# An antibody Fv against a DUF2513 protein

Target, a DUF2513 domain-containing protein from Pseudomonadota: MRRDMDLLRLLLLKLEALHDEAHSIYVYEYEELLIDGYTQDQVAYHLDLAVEAGLIDTGGSGVMNGFMFRRLTWEGHDFVDAVRDDDIWKKTRQGANAAGGFSLELLKDLAKGFIRKKISEHTGVEI

Starting Fv: VH: EVQLVESGAEVKKPGSSVKVSCKASGGSSRRIIISWVRQAPGQGLEWMGRIIISIGTTRYAQKFQGRVTITADESTSTAYMELSSLRSEDTAVYYCARVGTTNISQSLAYWGQGTTVTVSS VL: QSALTQPASVSGSLGQSVTISCTGTSSDLGWLNFLSWYQQHPGKAPNLMIYDTNRASGVSNRFSGSKSGNTASLTISGLQAEDEADYYCSSLTSDFIRVFGGGTKLTVL

In silico complex, binder last:
């Protein structure tokens, strides 16, 4: 199964939107986390990758047939904040494709670069 | 505060169906999971099934598979339980219960007042 | 098909402690993470008392839960008349199917 960065982004955004209490640990059934155009196996696989990458804090050892979630980590929030805007994400993906790289760190750095450029164009302040 | 209000008592004939409603209010509107639990006179609690209101998906206890249908109206935060082909042994109090949002046990933190369904000829 | 087994009844005198056991098969249940205990007075809906081994909000510290192996226990210390009720344990299977124990009637003498 190939890693899909669009799916990873959509899952992190969904988890951020679903979480409405700061210190609660949830157990989601996978059907609650489905994304249109992706299978449940793809969703489960990418949630596991997000945990491995340190983007998600599960709050525990996990459960069978469900997804344990406490919060996005600092790194998870940093990534989501960088790529939340659809225009920024589209440009970030295009830049990563042109460079032939798909590391999380490269995508984050590219997204932050496009954000800085957008801020500079809007405010006239060089950053 | 979370509240669950069920529809009124019902008297039914064998072979008919009953549909009980459960309106949820208060608490988080983002994740509402409603279970249905029945209790026959002098008997224990028996879980029938549950629905996740936002996505409409259900799980049923094997004993009730094929006779129970749980549905929801997300716009009113209301769950419905319909039990078909009623028999005298289906005479019970039917509770709805809501999963608490703050614990990993998925415990049933909030309960309706119960709906008495009597099946008699 | 898995059942949670509870004694049919237990009794104790005012001020004593009682323990209600709940035993299930470990192969069928997410036992460690999904345990809960409910109190039910006659004619009333059940009330959540313990989730896992933690007291639910507003529950007296006279109630405590523990688990060891495939057995969970609810202990009520300093028995009071209002503790006379039915008590149910519950858990989930790995497929998120909920199961209740048969219930235990507590009589306060």
């Amino acid at each position: 199964m190939r890693r899909d960065m669009d799916l990873l982004r959509l899952l992190l955004l969904k988890l951020e939107a679903l979480h409405d209490e700061a210190h609660s640990i949830y157990v989601y059934e996978y059907e609650e986390l489905l994304i249109d155009g992706y299978t449940q196996d793809q969703v489960a696989y990418h949630l596991d990758l997000a945990v491995e990458a340190g983007l998600i804090d599960t709050g525990g050892s996990g459960v069978m047939n469900g997804f344990m979630f406490r919060r996005l980590t600092w790194e998870g929030h940093d990534f989501v904040d960088a790529v939340r805007d659809d225009d920024i994400w589209k440009k970030t993906r295009q830049g990563a494709n042109a460079a032939g790289g798909f590391s999380l760190e490269l995508l984050k750095d590219l997204a932050k670069g496009f954000i800085r450029k957008k801020i500079s164009e809007h405010t006239g302040v060089e950053i | 505060e979370v509240q669950l209000v069920e529809s009124g008592a019902e008297v039914k004939k064998p072979g008919s169906s009953v549909k009980v409603s459960c309106k949820a209010s208060g608490g988080s509107s983002r994740r509402i999971i409603i279970s249905w639990v029945r209790q026959a006179p002098g008997q224990g609690l028996e879980w029938m099934g549950r629905i996740i209101i936002s996505i409409g998906t259900t799980r049923y206890a094997q004993k009730f598979q094929g006779r129970v249908t749980i549905t929801a109206d997300e716009s009113t935060s209301t769950a419905y339980m319909e039990l078909s082909s009623l028999r005298s042994e289906d005479t019970a109090v039917y509770y709805c219960a809501r999963v608490g949002t703050t614990n990993i046990s998925q415990s049933l933190a909030y309960w309706g007042q119960g709906t008495t369904v009597t099946v008699s000829s | 098909q898995s059942a949670l087994t509870q004694p049919a009844s237990v009794s104790g005198s005012l001020g004593q402690s009682v323990t209600i056991s709940c035993t299930g098969t470990s192969s069928d249940l997410g036992w460690l993470n999904f345990l809960s205990w409910y109190q039910q007075h006659p004619g009333k809906a059940p009330n959540l008392m313990i989730y896992d081994t933690n007291r639910a909000s507003g529950v007296s510290n006279r109630f405590s839960g523990s688990k060891s192996g495939n057995t969970a226990s609810l202990t009520i210390s300093g028995l009071q008349a209002e503790d006379e009720a039915d008590y149910y344990c519950s858990s989930l299977t790995s497929d998120f199917i909920r199961v209740f124990g048969g219930g235990t009637k507590l009589t306060v003498l």

Binder residues are marked VH or VL, and unmarked residues belong to the target. Numbering runs sequentially along each chain.

The site includes a loop carrying D20 and E21, a strand from Y26 to Y28, the acidic cluster E29, E31 and E32, and a neighbouring patch from V63 to M68. All structures and outcomes are computed, with nothing measured in a lab. Each round mutates the template, the best design so far.

## The rim and the acidic cluster

Round 1. VL N33 has no steady target contact. What does VL N33D do to predicted affinity?

Result: Nothing meaningful, so the template stays. The aspartate finds no steady partner either.

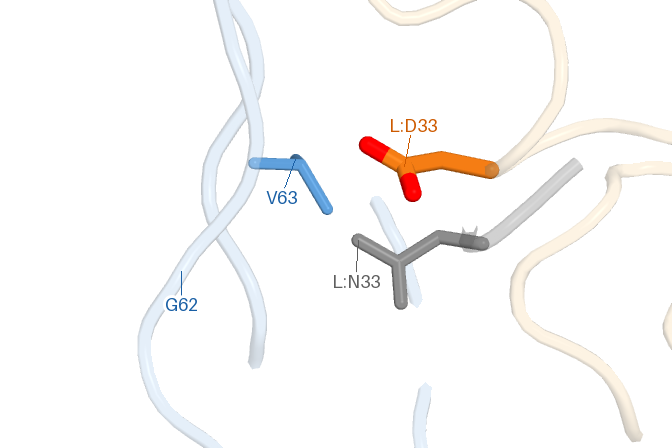
VL N33D near G62 and V63, with the old side chain gray, the new one orange and target residues blue. Throughout, dashed lines are the polar contacts of just the one model drawn; the description keeps to bonds found in a majority of the models.

Round 2. VH R30 hydrogen-bonds to the A17 backbone and rests against D20. Does VH R30K + VL N33D make the modelled binder stick better?

Result: Yes, and both mutations enter the template. Lysine keeps those contacts, and VH I104 gains M68. Since VL N33D alone ties, lysine probably contributes, though its contacts do not show how.

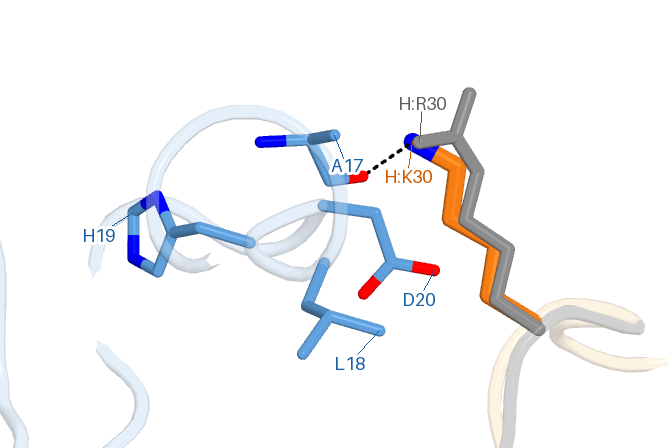
VH R30K beside A17, L18, H19 and D20.

Round 3. VH R50 forms salt bridges with E29 and E31, while VH I55 lies against E31 and E32. Is VH R50Y + VH I55L predicted to be better, worse or a tie?

Result: Far worse. The complex cannot be placed reliably, leaving the new contacts unknown. Losing positive charge beside the glutamates is a plausible cause, but the mutations are not separated.

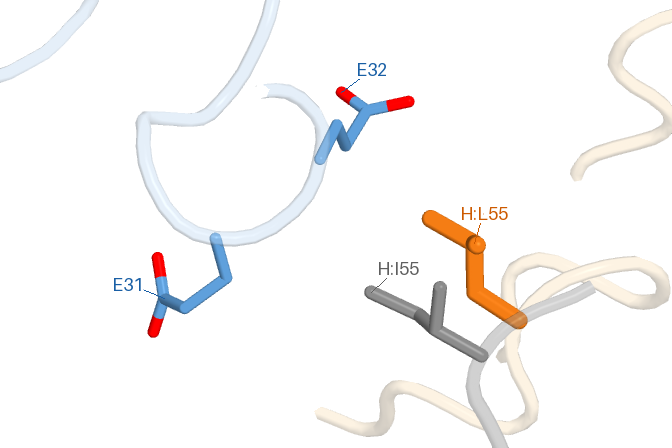
VH I55L beside E31 and E32.

## The central strand and its flanks

Round 4. VH I104 touches I25, V27 and M68. What does VH I104S do to predicted affinity?

Result: It holds steady, and isoleucine stays. Serine retains only I25, suggesting that a large hydrophobic side chain is dispensable here.

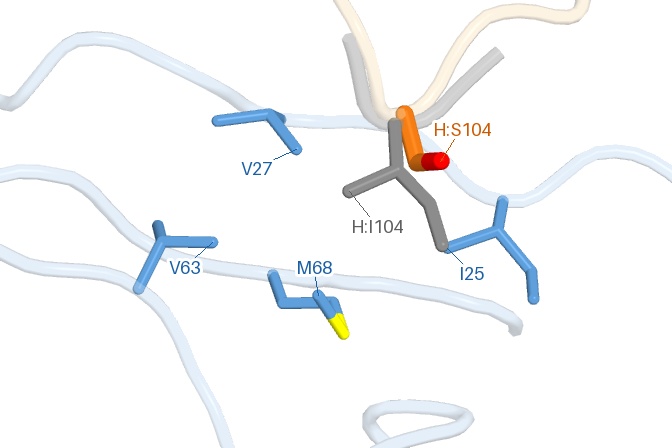
VH I104S among I25, V27, V63 and M68.

Round 5. VH T57 packs against and hydrogen-bonds to E31, and VH Q106 bonds to the V27 backbone. Is VH T57S + VH Q106R expected to improve binding?

Result: Yes, and both carry forward. Each keeps its hydrogen bond, while arginine adds packing against V27 and E29 and salt bridges to E29 and E32. Complementary charge likely helps, although serine may share the credit.

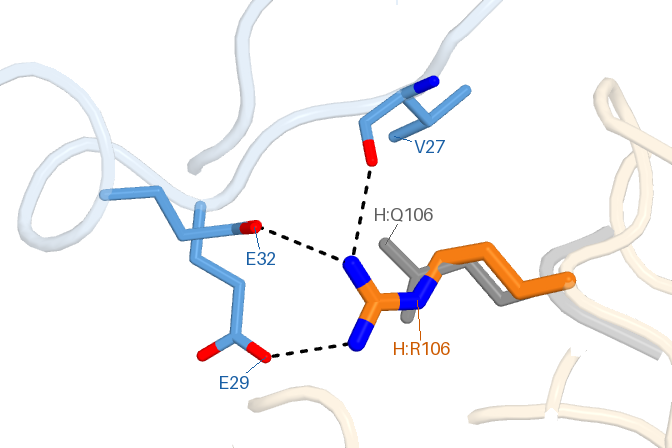
VH Q106R with V27, E29 and E32.

Round 6. VH I33 only grazes E32. How would you tag the prediction for VH I33K: better, worse or tie?

Result: Better, giving a new template. Lysine lies against Y26, hydrogen-bonds to the V27 backbone and pairs with E29 and E32. The binder shifts, bringing VH S28 and VH S29 into new bonds with E21 and D20 respectively, while VH R31 releases V27 and E32. Lysine's reach and charge apparently suit this acidic spot.

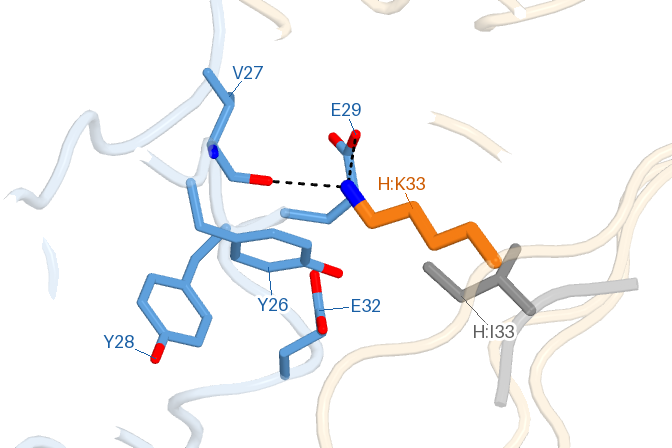
VH I33K with Y26, V27, E29 and E32.

Round 7. VH S28 hydrogen-bonds to D20 and, through its backbone, E21. VH T101 touches S24. What does VH S28R + VH T101Y do to computed affinity?

Result: Lowers it sharply. Tyrosine meets E21, but arginine merely brushes D20, and VH S29 and VH K30 also lose contacts there. The added bulk may unseat the binder from this loop.

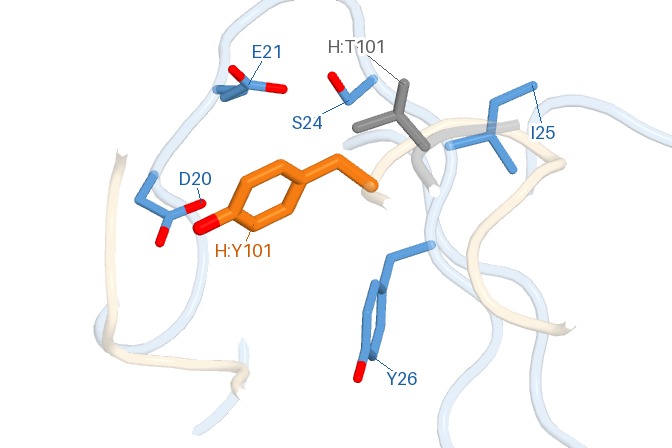
VH T101Y near D20, E21, S24 and Y26.

Round 8. VH I104 now touches V63 and M68, while VL L29 has no lasting contact. Does VH I104P + VL L29P strengthen predicted binding?

Result: Yes, and both join the template. VH P104 sits against I25 and M68, and VH T101 gains an E21 hydrogen bond and packing with Y26. VL P29 still lacks a steady partner. Either proline might favor a useful loop shape.

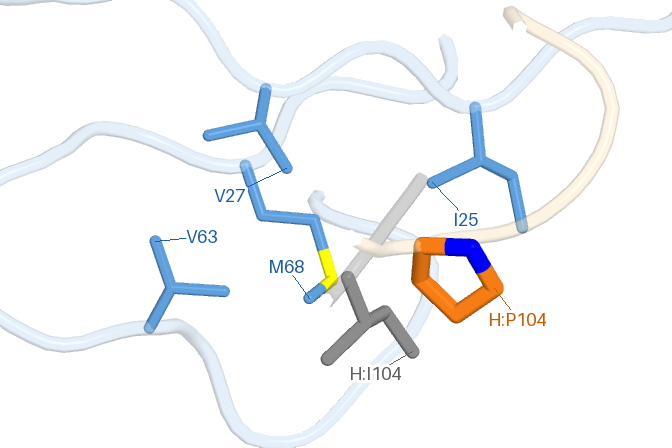
VH I104P among I25, V27, V63 and M68.

## Around E31

Round 9. VH S57 hydrogen-bonds to E31. Is VH S57R computed to be better, worse or a tie?

Result: Worse. Arginine forms a salt bridge with E31, but VH R50 switches from E31 to E29, and VH R106 loses its E29 bridge. The extra charge seems to compete for partners already engaged.

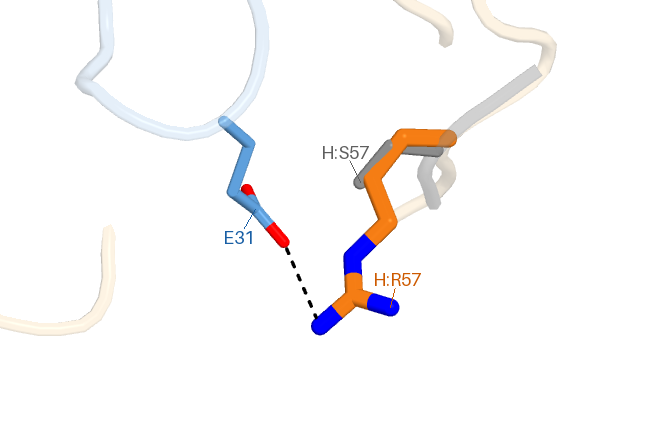
VH S57R beside E31.

Round 10. VH S57 still bonds to E31, and VL G30 skims M64. What does VH S57P + VL G30A do to predicted affinity?

Result: Lowers it. Alanine likewise skims M64, proline has no steady contact, and VL D33 loses its M64 packing. Removing serine's hydroxyl probably matters, though alanine may contribute.

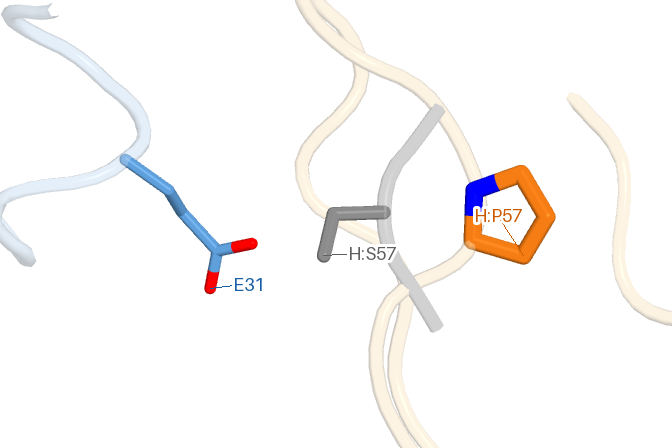
VH S57P beside E31.

## Where CDR-H1 meets the loop and strand

Round 11. VH R31 packs against H19, Y26 and Y28, pairs with E21, and hydrogen-bonds to S24 and Y28. VH S105 grazes V27. Does VH R31T + VH S105G make the modelled binder stick better?

Result: No, predicted binding weakens. Glycine still grazes V27, but threonine keeps only the tyrosine packing. It probably lacks the length and charge to replace arginine, and glycine may also loosen CDR-H3.

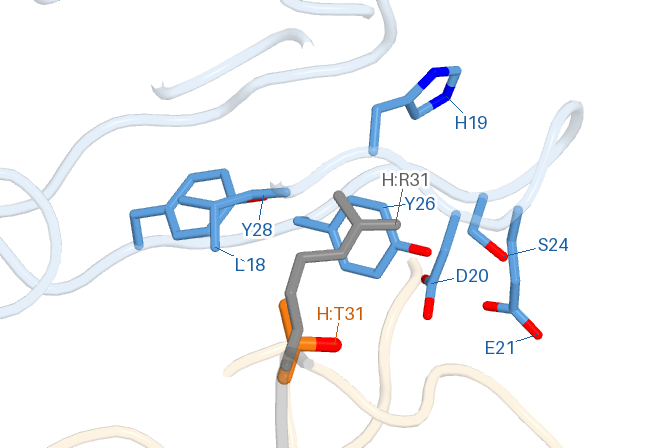
VH R31T with H19, E21, S24, Y26 and Y28.

Round 12. VH S29 bonds to D20 through both backbone and side chain, and VH R31 holds the network just described. Which tag fits the prediction for VH S29N + VH R31M: better, worse or tie?

Result: Far worse. The binder shifts, methionine settles against E32, and asparagine has no steady partner. VH S28 and VH K30 lose backbone bonds too, suggesting that these loop contacts depend on one another.

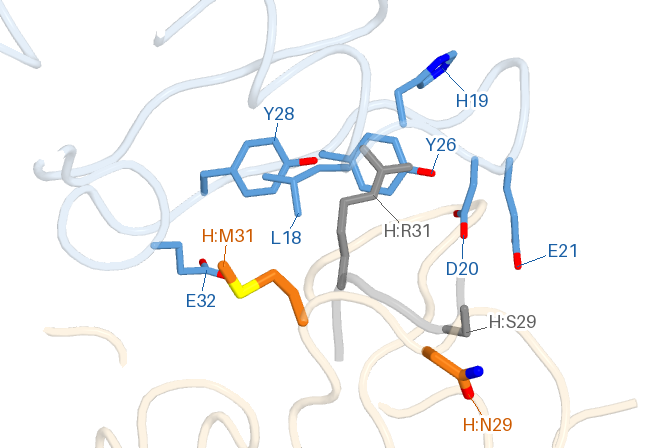
VH S29N + VH R31M near D20, E21, Y26, Y28 and E32.

Round 13. VH R31 spans loop and strand, while VH K33 engages Y26, V27, E29 and E32. What does VH R31I + VH K33T do to expected affinity?

Result: Lowers it greatly. In a shifted pose, isoleucine touches L18, Y28 and E32, and threonine hydrogen-bonds to E32. These neutral contacts apparently cannot replace the lost salt bridges.

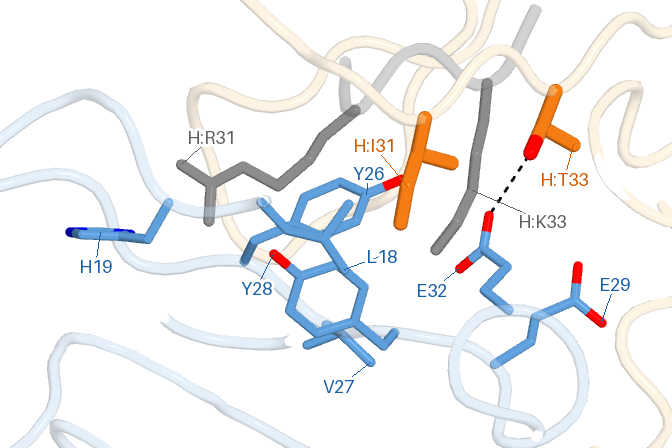
VH R31I + VH K33T near L18, Y26, Y28, E29 and E32.

Round 14. VH G27 lightly touches E21, and VH K33 pairs with E29 and E32. Does VH G27S + VH K33E improve predicted binding?

Result: No, it worsens it. Neither new residue makes steady contact, and VH S28 loses its hold on D20 and E21. The acidic cluster probably repels glutamate, with new salt bridges from VH R31, VH R50 and VH R59 perhaps softening the loss.

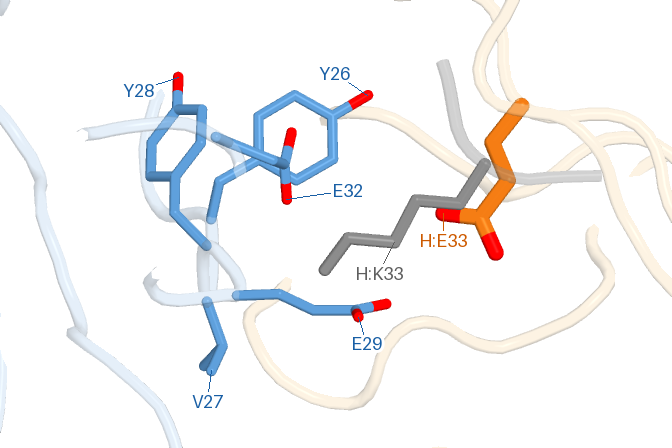
VH K33E with Y26, V27, E29 and E32.

## E31 and the strand edge

Round 15. VH S57 bonds to E31. VH T101 hydrogen-bonds to E21, pairs backbone to backbone with I25 and touches Y26. Is VH S57N + VH T101V predicted to be better, worse or a tie?

Result: Worse. Asparagine loses E31, valine touches only S24, and the salt bridges from VH R31 to E21 and VH R50 to E31 disappear. Each mutation removes a bonding hydroxyl, so either could be responsible.

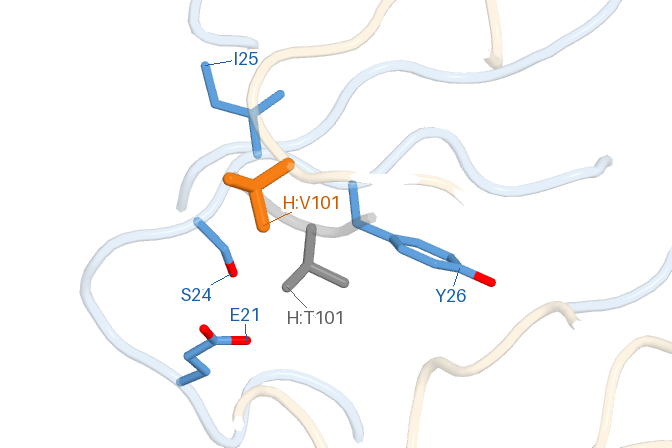
VH T101V with E21, S24, I25 and Y26.

## The whole interface

The best design is the round 8 template, predicted to bind far better than the start. It carries VH R30K + VH I33K + VH T57S + VH I104P + VH Q106R + VL L29P + VL N33D.

Its sequence: VH: EVQLVESGAEVKKPGSSVKVSCKASGGSSKRIKISWVRQAPGQGLEWMGRIIISIGSTRYAQKFQGRVTITADESTSTAYMELSSLRSEDTAVYYCARVGTTNPSRSLAYWGQGTTVTVSS VL: QSALTQPASVSGSLGQSVTISCTGTSSDPGWLDFLSWYQQHPGKAPNLMIYDTNRASGVSNRFSGSKSGNTASLTISGLQAEDEADYYCSSLTSDFIRVFGGGTKLTVL

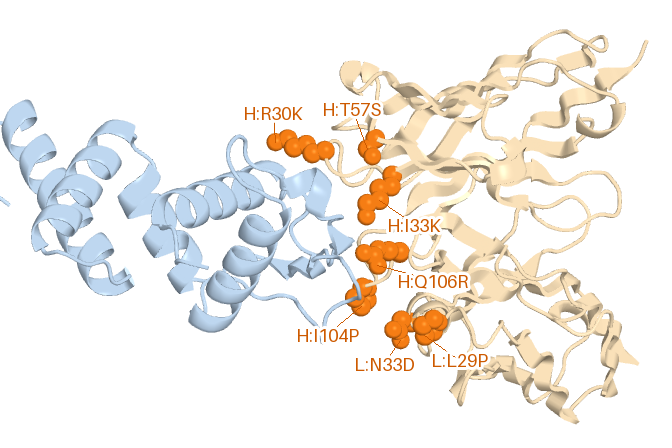
The final complex, with the target pale blue, the binder pale orange and side chains that differ from the start as orange spheres.

The predictions favor long, positive side chains placed against particular acids: VH R31 at E21, VH K33 at E29 and E32, VH R50 at E31, and VH R106 at E29. Among these, only VH K33 is supported by a mutation made alone.

Around them, the predictions favor small hydroxyl residues: VH S28, VH S29 and VH T101 along the D20–E21 loop, and VH S57 at E31. VH K30 also holds that loop. Packing comes from VH I52 and VH I55 against the acidic cluster, VH P104 against I25 and M68, and VL D33, VL F34 and VL F96 along M64 and N65.

They argue against neutralizing or reversing the paired charges, adding bulk at VH 28 and VH 101 together, and placing another arginine at VH 57, where the nearby glutamate already has a partner.